# Side-chain swaps in a nanobody against a DUF7832 protein

The starting design is a 123-residue nanobody that sits against a DUF7832 domain-containing protein from Bacteroidota, mainly through its CDR2 and CDR3 loops. All structures and binding effects described here come from computation rather than measurement.

Target sequence: MKKYDDASWHYGGDFPPGLPQINGATHIGIFLTWFIENNLLSGEQLEDFEDDIQNVKNRTLTGSEYLMRNCDGKLTSNDLNKTGNEFAKAYYEDGTKFAKAYKDYLGDYARLLNIRVVNNLLDQDTLYRIENSWNNYDLLKTRIDERFEQWKEFKKKK

Starting binder: EVQLVESGGGLVQPGGSLRLSCAASGFTITDYFMSWVRQAPGKGLEWIGVIISERFSHYNPSLKSLVTISRDNSKNTLYLQMNSLRAEDTATYYCARHDKDGYYKDISYMDIWGQGTTVTVSS

The predicted pose of the binder on its target:
């Protein structure tokens, strides 16, 4: 089992005082929302959480809320199907060949949401204050769509 | 054999900078949390910070403005950049590994330690 990220790594760390814990999940939840919309969840998630999956697709539940409620705040390989895991390993994980050729998810996230990056690290105070909004999701969705198409072409060059 | 080896310690003047290295062998550093901890002469262990990924780190609030932790996954190596060093930063500096399931500020979750490298800040 691979753990891609965990909200508790964020709110349990150097986290701005007074912010709700779910603010540590915004970047994770936006990524997960894209997977929900593109039918890349595991069979177990689809079977167990059908109503909440529809609520995310209908925009009545955010990806962050889904993550905290149904995934214990953790994004893991058990949450995604085979294609989803292959893409997440290439795009979410550190230092992959795909991420070096194009960019990793958090690099795109920081760029599109104007989070300062110093020595490859995101400014975490700004990161945890990013609004958990559908406008921000839609911005990221466009880029994730592009990266997914690039990734499908990238893997053909094996 | 699982091993961590620190290097880069030495004598530095107040206000100076230093980069410490920690070479890991026998495991892949991206599979774990990697931390820096220091021990000043006659004092207890002080957690400096942890790198969660290439994108995220967390620091002891008292040291946050002075340090940056990074890693190079292709070299399986962890780094500690220290700036604006003061005499009180004189210590032995250790890198340590711990499981991603533990609380990363709690030194008791650290299962593998290096031998340490000594930094002396003296005018």
């Amino acid at each position: 089992m691979k753990k891609y990220d965990d909200a508790s790594w964020h709110y349990g760390g150097d986290f701005p005082p007074g912010l709700p814990q779910i603010n540590g999940a915004t970047h994770i939840g936006i990524f997960l929302t894209w997977f929900i919309e593109n039918n890349l969840l595991s069979g177990e998630q689809l079977e167990d959480f059908e109503d909440d999956i529809q609520n995310v697709k209908n925009r009545t539940l955010t990806g962050s809320e889904y993550l905290m409620r149904n995934c214990d705040g953790k994004l893991t390989s058990n949450d995604l199907n085979k294609t989803g895991n292959e893409f997440a390993k290439a795009y979410y994980e550190d230092g992959t060949k795909f991420a070096k050729a194009y960019k990793d998810y958090l690099g795109d996230y920081a760029r599109l949401l104007n989070i300062r990056v110093v020595n490859n690290l995101l400014d975490q105070d700004t990161l945890y204050r990013i609004e958990n909004s559908w406008n921000n999701y839609d911005l990221l969705k466009t880029r994730i769509d592009e990266r997914f198409e690039q990734w499908k072409e990238f893997k053909k060059k094996k | 054999e699982v091993q961590l080896v620190e290097s880069g310690g030495g004598l530095v003047q107040p206000g100076g900078s230093l980069r410490l290295s920690c070479a890991a062998s026998g495991f892949t550093i991206t599979d774990y949390f990697m931390s820096w901890v220091r021990q000043a002469p006659g004092k207890g262990l002080e957690w400096i910070g942890v790198i969660i990924s290439e994108r995220f780190s967390h620091y002891n609030p008292s040291l946050k403005s002075l340090v940056t932790i990074s890693r190079d996954n292709s070299k399986n190596t962890l780094y500690l950049q220290m700036n604006s060093l003061r005499a009180e930063d004189t210590a032995t500096y250790y890198c340590a590994r711990h499981d991603k399931d533990g609380y990363y500020k709690d030194i008791s979750y650290m299962d593998i330690w290096g031998q340490g490298t000594t930094v002396t800040v003296s005018s």

Numbering is sequential along each chain and follows no antibody scheme. The binder's Phe33, Ile52, Lys100 and Tyr104 gather around target Trp9, on a helix. In CDR2, binder Arg55 pairs with target Asp104, binder Phe56 lies against a leucine-rich patch, and binder His58 reaches target Asp14 and Gln124. Framework residues Lys64 and Arg71 add salt bridges to target Asp14 and Asp94, respectively.

Each candidate carries one swap and is compared with the reference, the best design so far.

## Arginine 55 to isoleucine

Besides its salt bridge to target Asp104, binder Arg55 rests against target Leu106, Asn120 and Leu122 and hydrogen-bonds with the last two. Swapping it for isoleucine makes predicted binding much weaker, and the starting design remains the reference.

The candidate cannot be placed reliably on the target, so its contacts are unknown. A short, uncharged branch presumably cannot replace arginine's reach and charge.

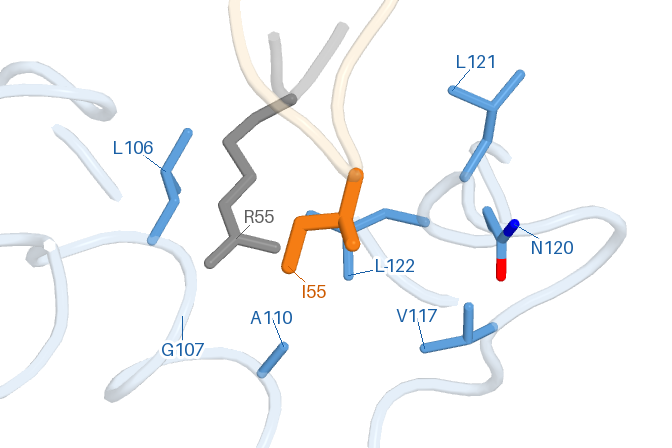
Arginine 55 (gray) to isoleucine (orange), with target residues in blue, including Leu106, Asn120 and Leu122. These views use one predicted model apiece and draw its polar contacts as dashes; a bond that most other predictions lack is treated as absent in the text.

## Phenylalanine 56 to leucine

Binder Phe56 touches target His10, His27, Leu106, Leu122, Gln124 and Leu127. If leucine is introduced here, binding is predicted to improve, and this candidate becomes the reference.

Leu56 keeps only the contact with target Leu127. Next door, binder Arg55 leaves target Asn120 and settles against target Asp104 and Gly107. A smaller aliphatic group may let the loop seat more comfortably, even though it touches less.

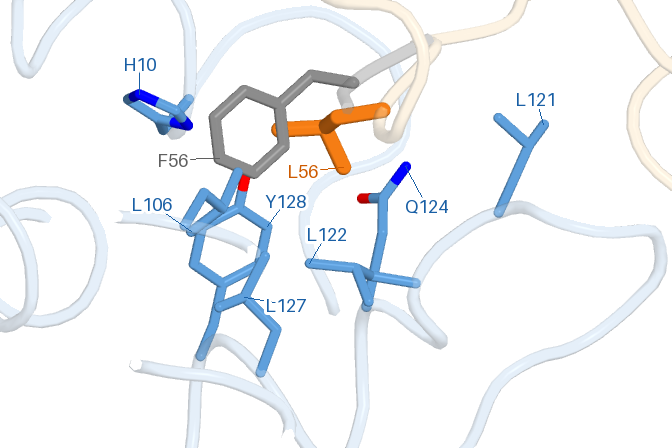
Phenylalanine 56 to leucine, near target His10, Leu106 and Leu127.

## Tyrosine 59 to glutamine

Binder Tyr59, in CDR2, lies against target Asp14 and hydrogen-bonds to it through its own backbone. Relative to the reference, glutamine leaves the modelled association about the same and is not kept.

Gln59 loses the packing but retains backbone hydrogen bonding to target Asp14, which suggests that the ring contributes little.

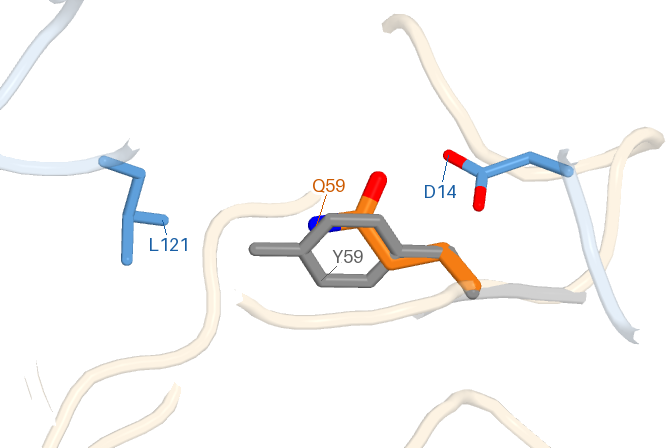
Tyrosine 59 to glutamine, with target Asp14 and Leu121.

## Lysine 100 to tryptophan

Binder Lys100, in CDR3, leans on target Trp9. With tryptophan in its place, predicted affinity falls far below the reference, so lysine stays.

The new ring meets target Met1, Lys3 and Thr76 instead of Trp9. Farther away, binder His58 loses its hydrogen bond to target Gln124, and contacts with target Asp14 thin out. Accommodating the bulky ring probably shifts the binder at the expense of existing interactions.

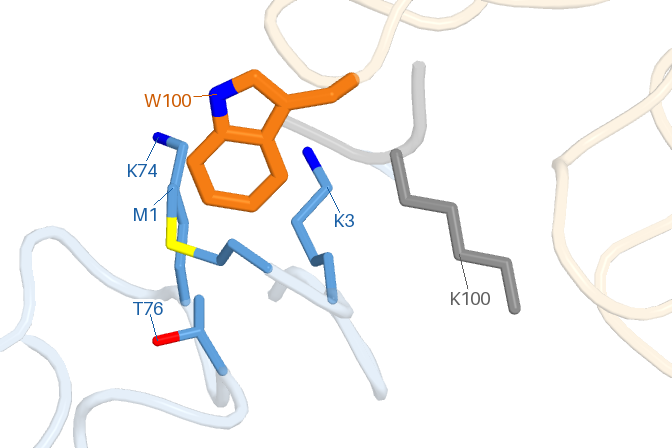
Lysine 100 to tryptophan, with the old binder laid onto the new pose near target Met1, Lys3, Lys74 and Thr76.

## Isoleucine 52 to valine

Binder Ile52, in CDR2, also presses against target Trp9. Shortening it to valine makes computed binding weaker, and the reference stands.

Val52 has no lasting contact with the target, and the salt bridge from binder Asp101 to target Lys3 disappears. Isoleucine's extra carbon seems necessary to reach the tryptophan ring.

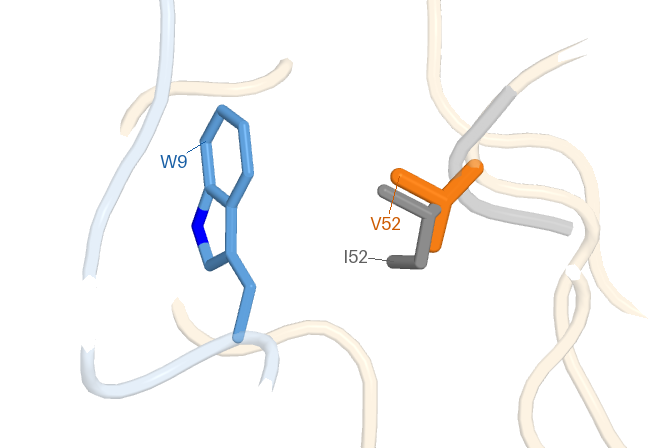
Isoleucine 52 to valine, beside target Trp9.

## Arginine 55 to asparagine

In the current reference, binder Arg55 pairs with target Asp104 and lies along target Leu106, Gly107 and Leu122. If asparagine is introduced, binding is expected to weaken sharply, so the swap is dropped.

No dependable pose emerges. Asparagine can form hydrogen bonds, but it is short and neutral, so polarity alone appears insufficient.

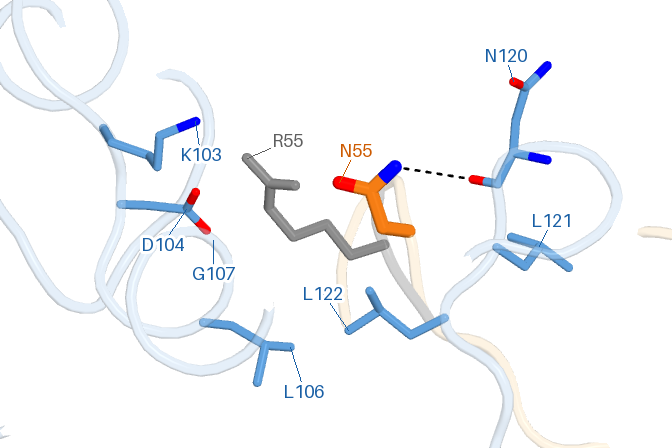
Arginine 55 to asparagine, near target Asp104, Leu106 and Leu122.

## Arginine 55 to phenylalanine

This swap puts a large aromatic group in place of the same binder arginine, the partner of target Asp104. Relative to the reference, it greatly weakens the predicted association and is set aside.

Phe55 keeps the packing and backbone hydrogen bond with target Leu122 but loses target Asp104, Leu106 and Gly107. Bulk apparently cannot stand in for a flexible chain with a charged tip.

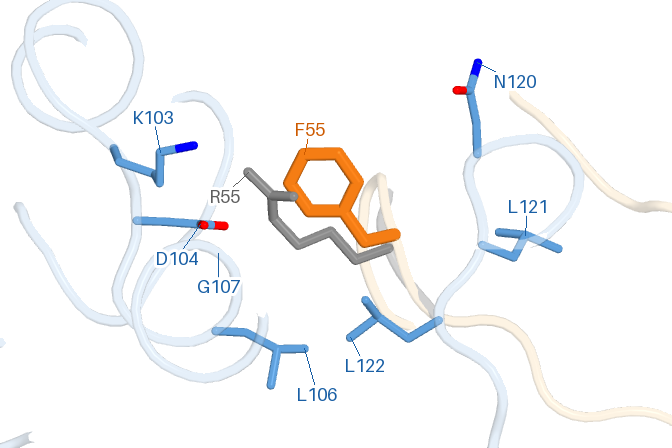
Arginine 55 to phenylalanine, near target Asp104, Gly107 and Leu122.

## Arginine 55 to serine

Serine removes most of the binder side chain that extends to target Asp104 and Leu106. Computed affinity is greatly diminished versus the reference, and arginine remains.

Ser55 holds only the backbone hydrogen bond to target Leu122. That this bond survives in a much poorer candidate suggests that the position's value lies in arginine's salt bridge and packing.

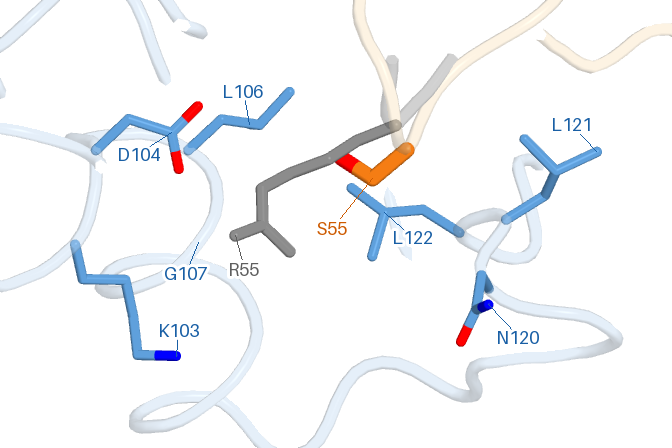
Arginine 55 to serine, near target Asp104, Leu106 and Leu122.

## Phenylalanine 33 to tyrosine

Binder Phe33, in CDR1, sits against target Trp9. Adding a hydroxyl to give tyrosine makes predicted binding much weaker, and the reference is unchanged.

The modelled placement is too uncertain to reveal a cause. One possibility is that this spot has no room for a longer side chain with a polar tip.

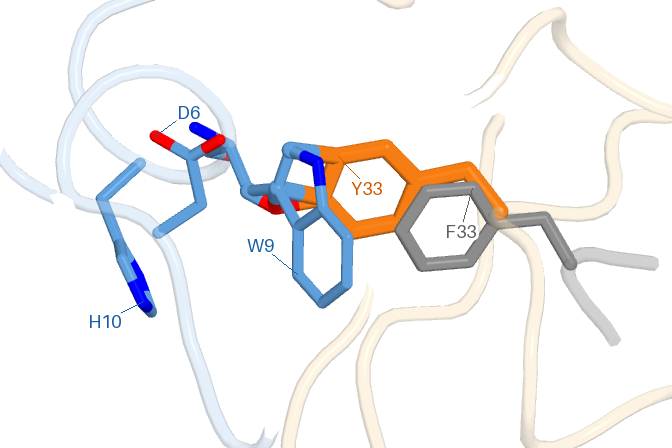
Phenylalanine 33 to tyrosine, with target Asp6, Trp9 and His10.

## Leucine 56 to isoleucine

Binder Leu56 touches only target Leu127. If its isomer isoleucine is introduced, modelled binding improves, giving a new reference.

Ile56 contacts both Leu106 and Leu127 of the target, while binder Glu54 and Arg55 gain hydrogen bonds to target Asn120. Branching closer to the backbone probably fits this hydrophobic patch better and may steady the loop.

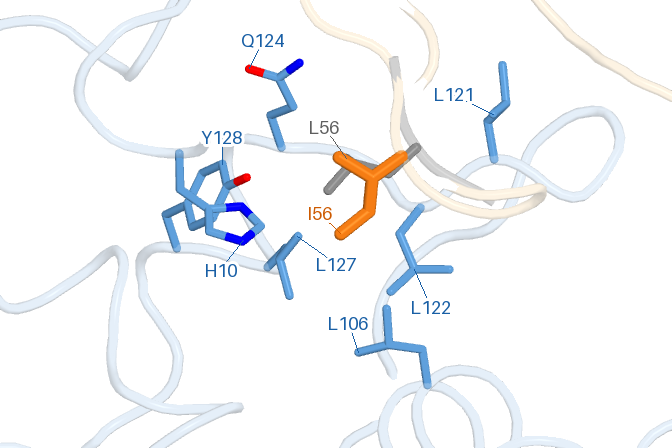
Leucine 56 to isoleucine, near target His10, Leu106 and Leu127.

## Histidine 98 to threonine

Binder His98, in CDR3, makes no persistent contact with the target. Relative to the reference, threonine strengthens the predicted association and is carried forward.

Thr98 has no steady contact either, so direct interactions do not explain the gain. Elsewhere, binder Arg55 and Ser57 now touch target Asn120 and Leu121, respectively, and binder His58 hydrogen-bonds to the backbone of target Gly12. The effect may be an indirect adjustment of the binding loops.

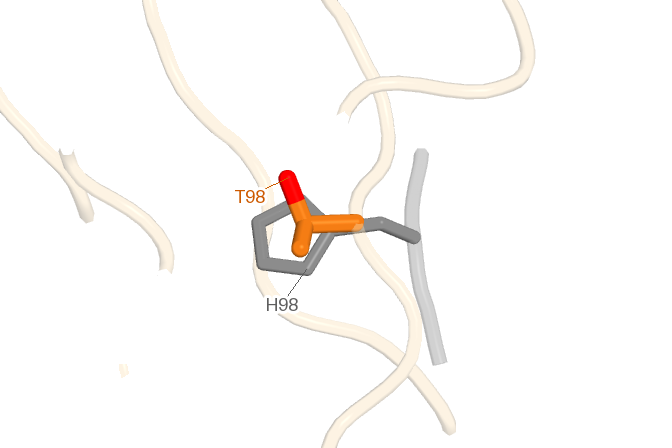
Histidine 98 to threonine, with no target residue close enough to be drawn.

## Serine 53 to aspartate

Binder Ser53, in CDR2, only grazes target Asp94 and Leu106. With aspartate here, predicted affinity is diminished versus the reference, so serine stays.

Asp53 brings a negative charge near target Asp94 and Asp104, and binder Glu54 loses its backbone hydrogen bonds to target Asp94 and Asn120. Repulsion likely pushes the loop away from this acidic surface.

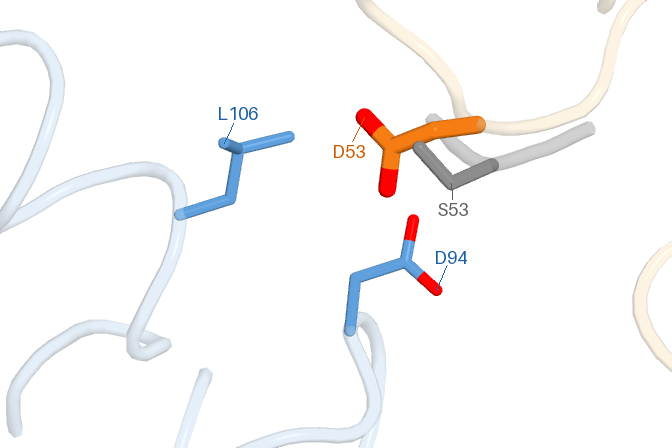
Serine 53 to aspartate, with target Asp94 and Leu106.

## Histidine 58 to glutamine

Binder His58 nestles against target His10, Gln124 and Tyr128, with hydrogen bonds to target Gly12, Asp14, Gln124 and Tyr128. Glutamine makes computed binding weaker and is not adopted.

Gln58 still hydrogen-bonds to target Gln124 and Tyr128, but its packing moves to target Gly13 and Asp14. Binder Tyr59 also loses its backbone bonds to that aspartate. The flat histidine ring seems to supply a shape that a flexible amide cannot match.

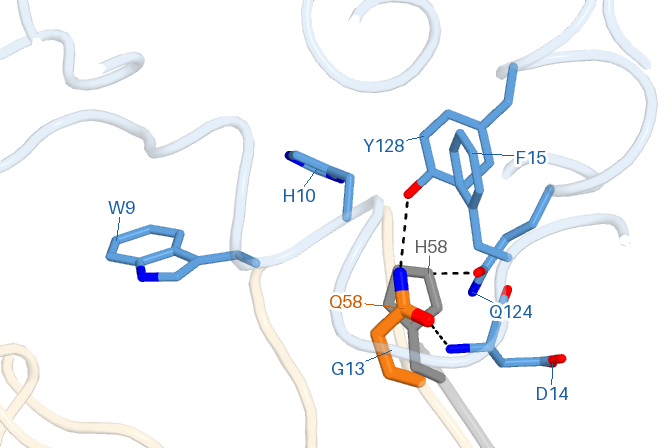
Histidine 58 to glutamine, among target His10, Asp14, Gln124 and Tyr128.

## Glutamate 54 to isoleucine

Binder Glu54 hydrogen-bonds through its backbone to target Asp94 and Asn120, and rests against that aspartate despite their like charges. If isoleucine is introduced, binding is expected to stay about the same, so the reference holds.

Ile54 preserves the packing and backbone bond with target Asp94, but not the bond to target Asn120. Relief of repulsion may offset that loss, or the side chain may simply matter little.

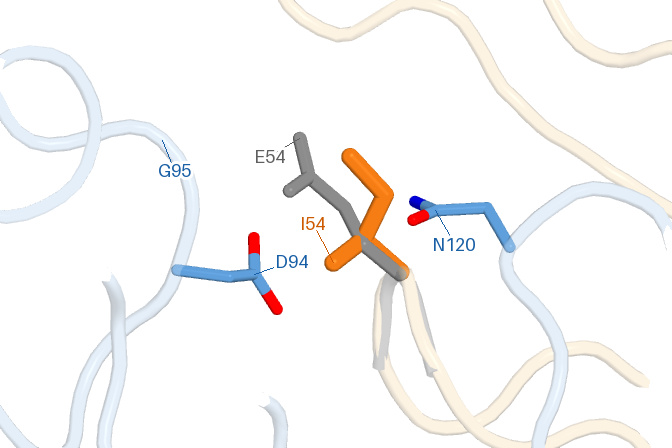
Glutamate 54 to isoleucine, with target Asp94, Gly95 and Asn120.

## Phenylalanine 33 to leucine

Here leucine replaces the binder's Phe33 ring, which lies on target Trp9. Relative to the reference, the swap strengthens the modelled association and is kept.

Leu33 still meets target Trp9. Binder Asp31 gains a salt bridge to target Lys2, and binder Arg55 exchanges packing against target Asn120 for target Asp104 and Gly107. Taken with the tyrosine result, this suggests that a compact nonpolar group lets the binder settle better around the tryptophan.

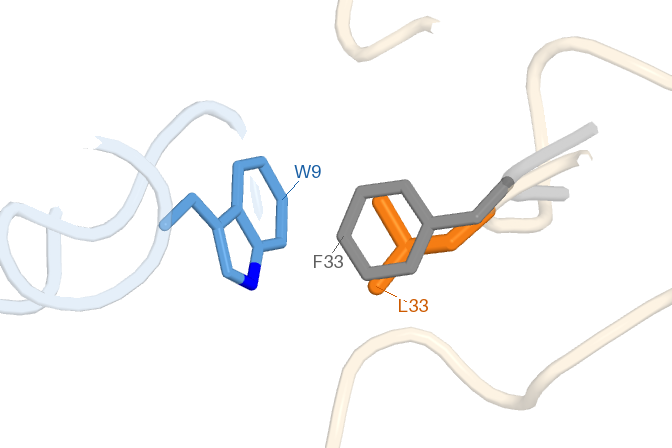
Phenylalanine 33 to leucine, beside target Trp9.

## Serine 53 to tyrosine

Binder Ser53, which only brushes target Asp94 and Leu106, now gives way to a much larger tyrosine. Predicted affinity is retained at about the level of the reference, which stays in place.

Tyr53 hydrogen-bonds to target Tyr4 and Asp5 and touches target Asp5, Tyr92 and Leu106. Meanwhile, binder Arg55 and Lys105 lose packing against target Asp104 and Gly13, respectively. The gains and losses may cancel.

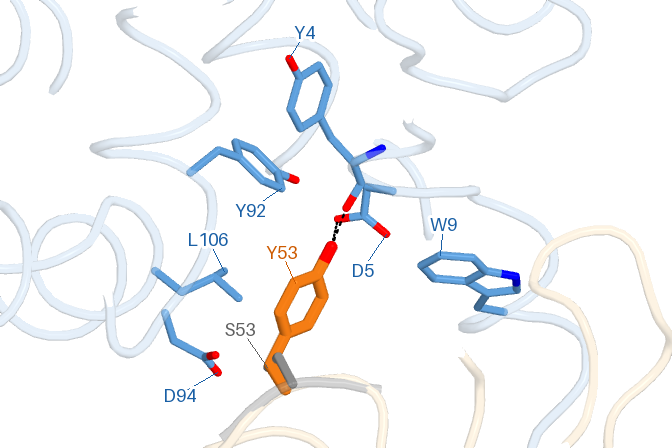
Serine 53 to tyrosine, near target Tyr4, Asp5, Tyr92 and Leu106.

## Aspartate 101 to glycine

Binder Asp101, in CDR3, forms a salt bridge with target Lys3. Glycine makes predicted binding essentially no different and is not carried forward.

Gly101 scarcely reaches that lysine. The lost bridge is apparently worth little, as is common when water competes for both charges.

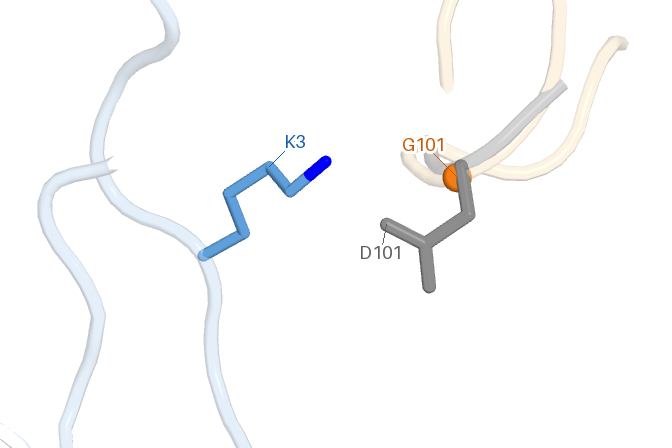
Aspartate 101 to glycine, beside target Lys3.

## Aspartate 101 to glutamate

This swap lengthens the binder's acidic partner for target Lys3 by one carbon. If glutamate is introduced, computed binding stays about the same, and aspartate remains.

Glu101 lies against target Lys3 and forms salt bridges with both it and target Lys74. Since neither removing nor adding charge pairs has much effect, this position seems peripheral.

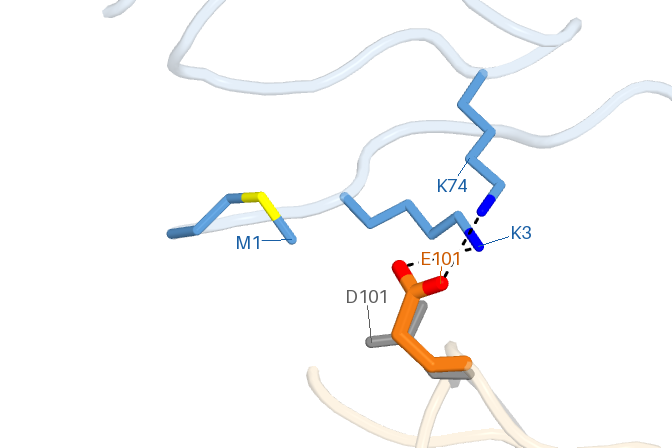
Aspartate 101 to glutamate, with target Met1, Lys3 and Lys74.

## The final design and what the target wants

The best design carries phenylalanine 33 to leucine, phenylalanine 56 to isoleucine (by way of leucine) and histidine 98 to threonine. It is predicted to bind far better than the start, and its interface is modelled with confidence.

Final binder: EVQLVESGGGLVQPGGSLRLSCAASGFTITDYLMSWVRQAPGKGLEWIGVIISERISHYNPSLKSLVTISRDNSKNTLYLQMNSLRAEDTATYYCARTDKDGYYKDISYMDIWGQGTTVTVSS

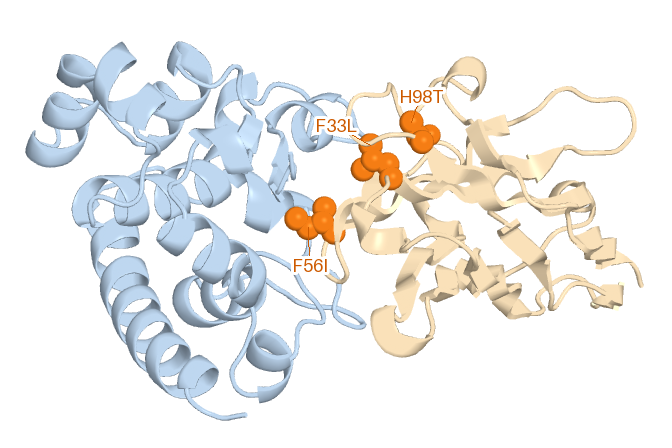
The whole final complex, with the target pale blue, the binder pale orange and the side chains that differ from the start as orange spheres.

The predictions favor a binder anchored through CDR2. They call for arginine at binder position 55 to reach target Asp104, isoleucine at 56 against target Leu106 and Leu127, and histidine at 58 among target His10, Asp14 and Tyr128. Around target Trp9, they favor closely fitted binder side chains: leucine at 33, isoleucine at 52 and lysine rather than tryptophan at 100. Threonine is preferred to histidine at binder position 98, probably for indirect reasons.

On the binder, the predictions argue against replacing Arg55 or His58, shortening Ile52, using aromatic rings at 33 or 56, and putting a negative charge at 53 near the target's aspartates. Binder positions 54, 59 and 101 tolerate the swaps tried, and 53 accepts tyrosine. Overall, the fit of a few central side chains appears to matter more than extra contacts around them.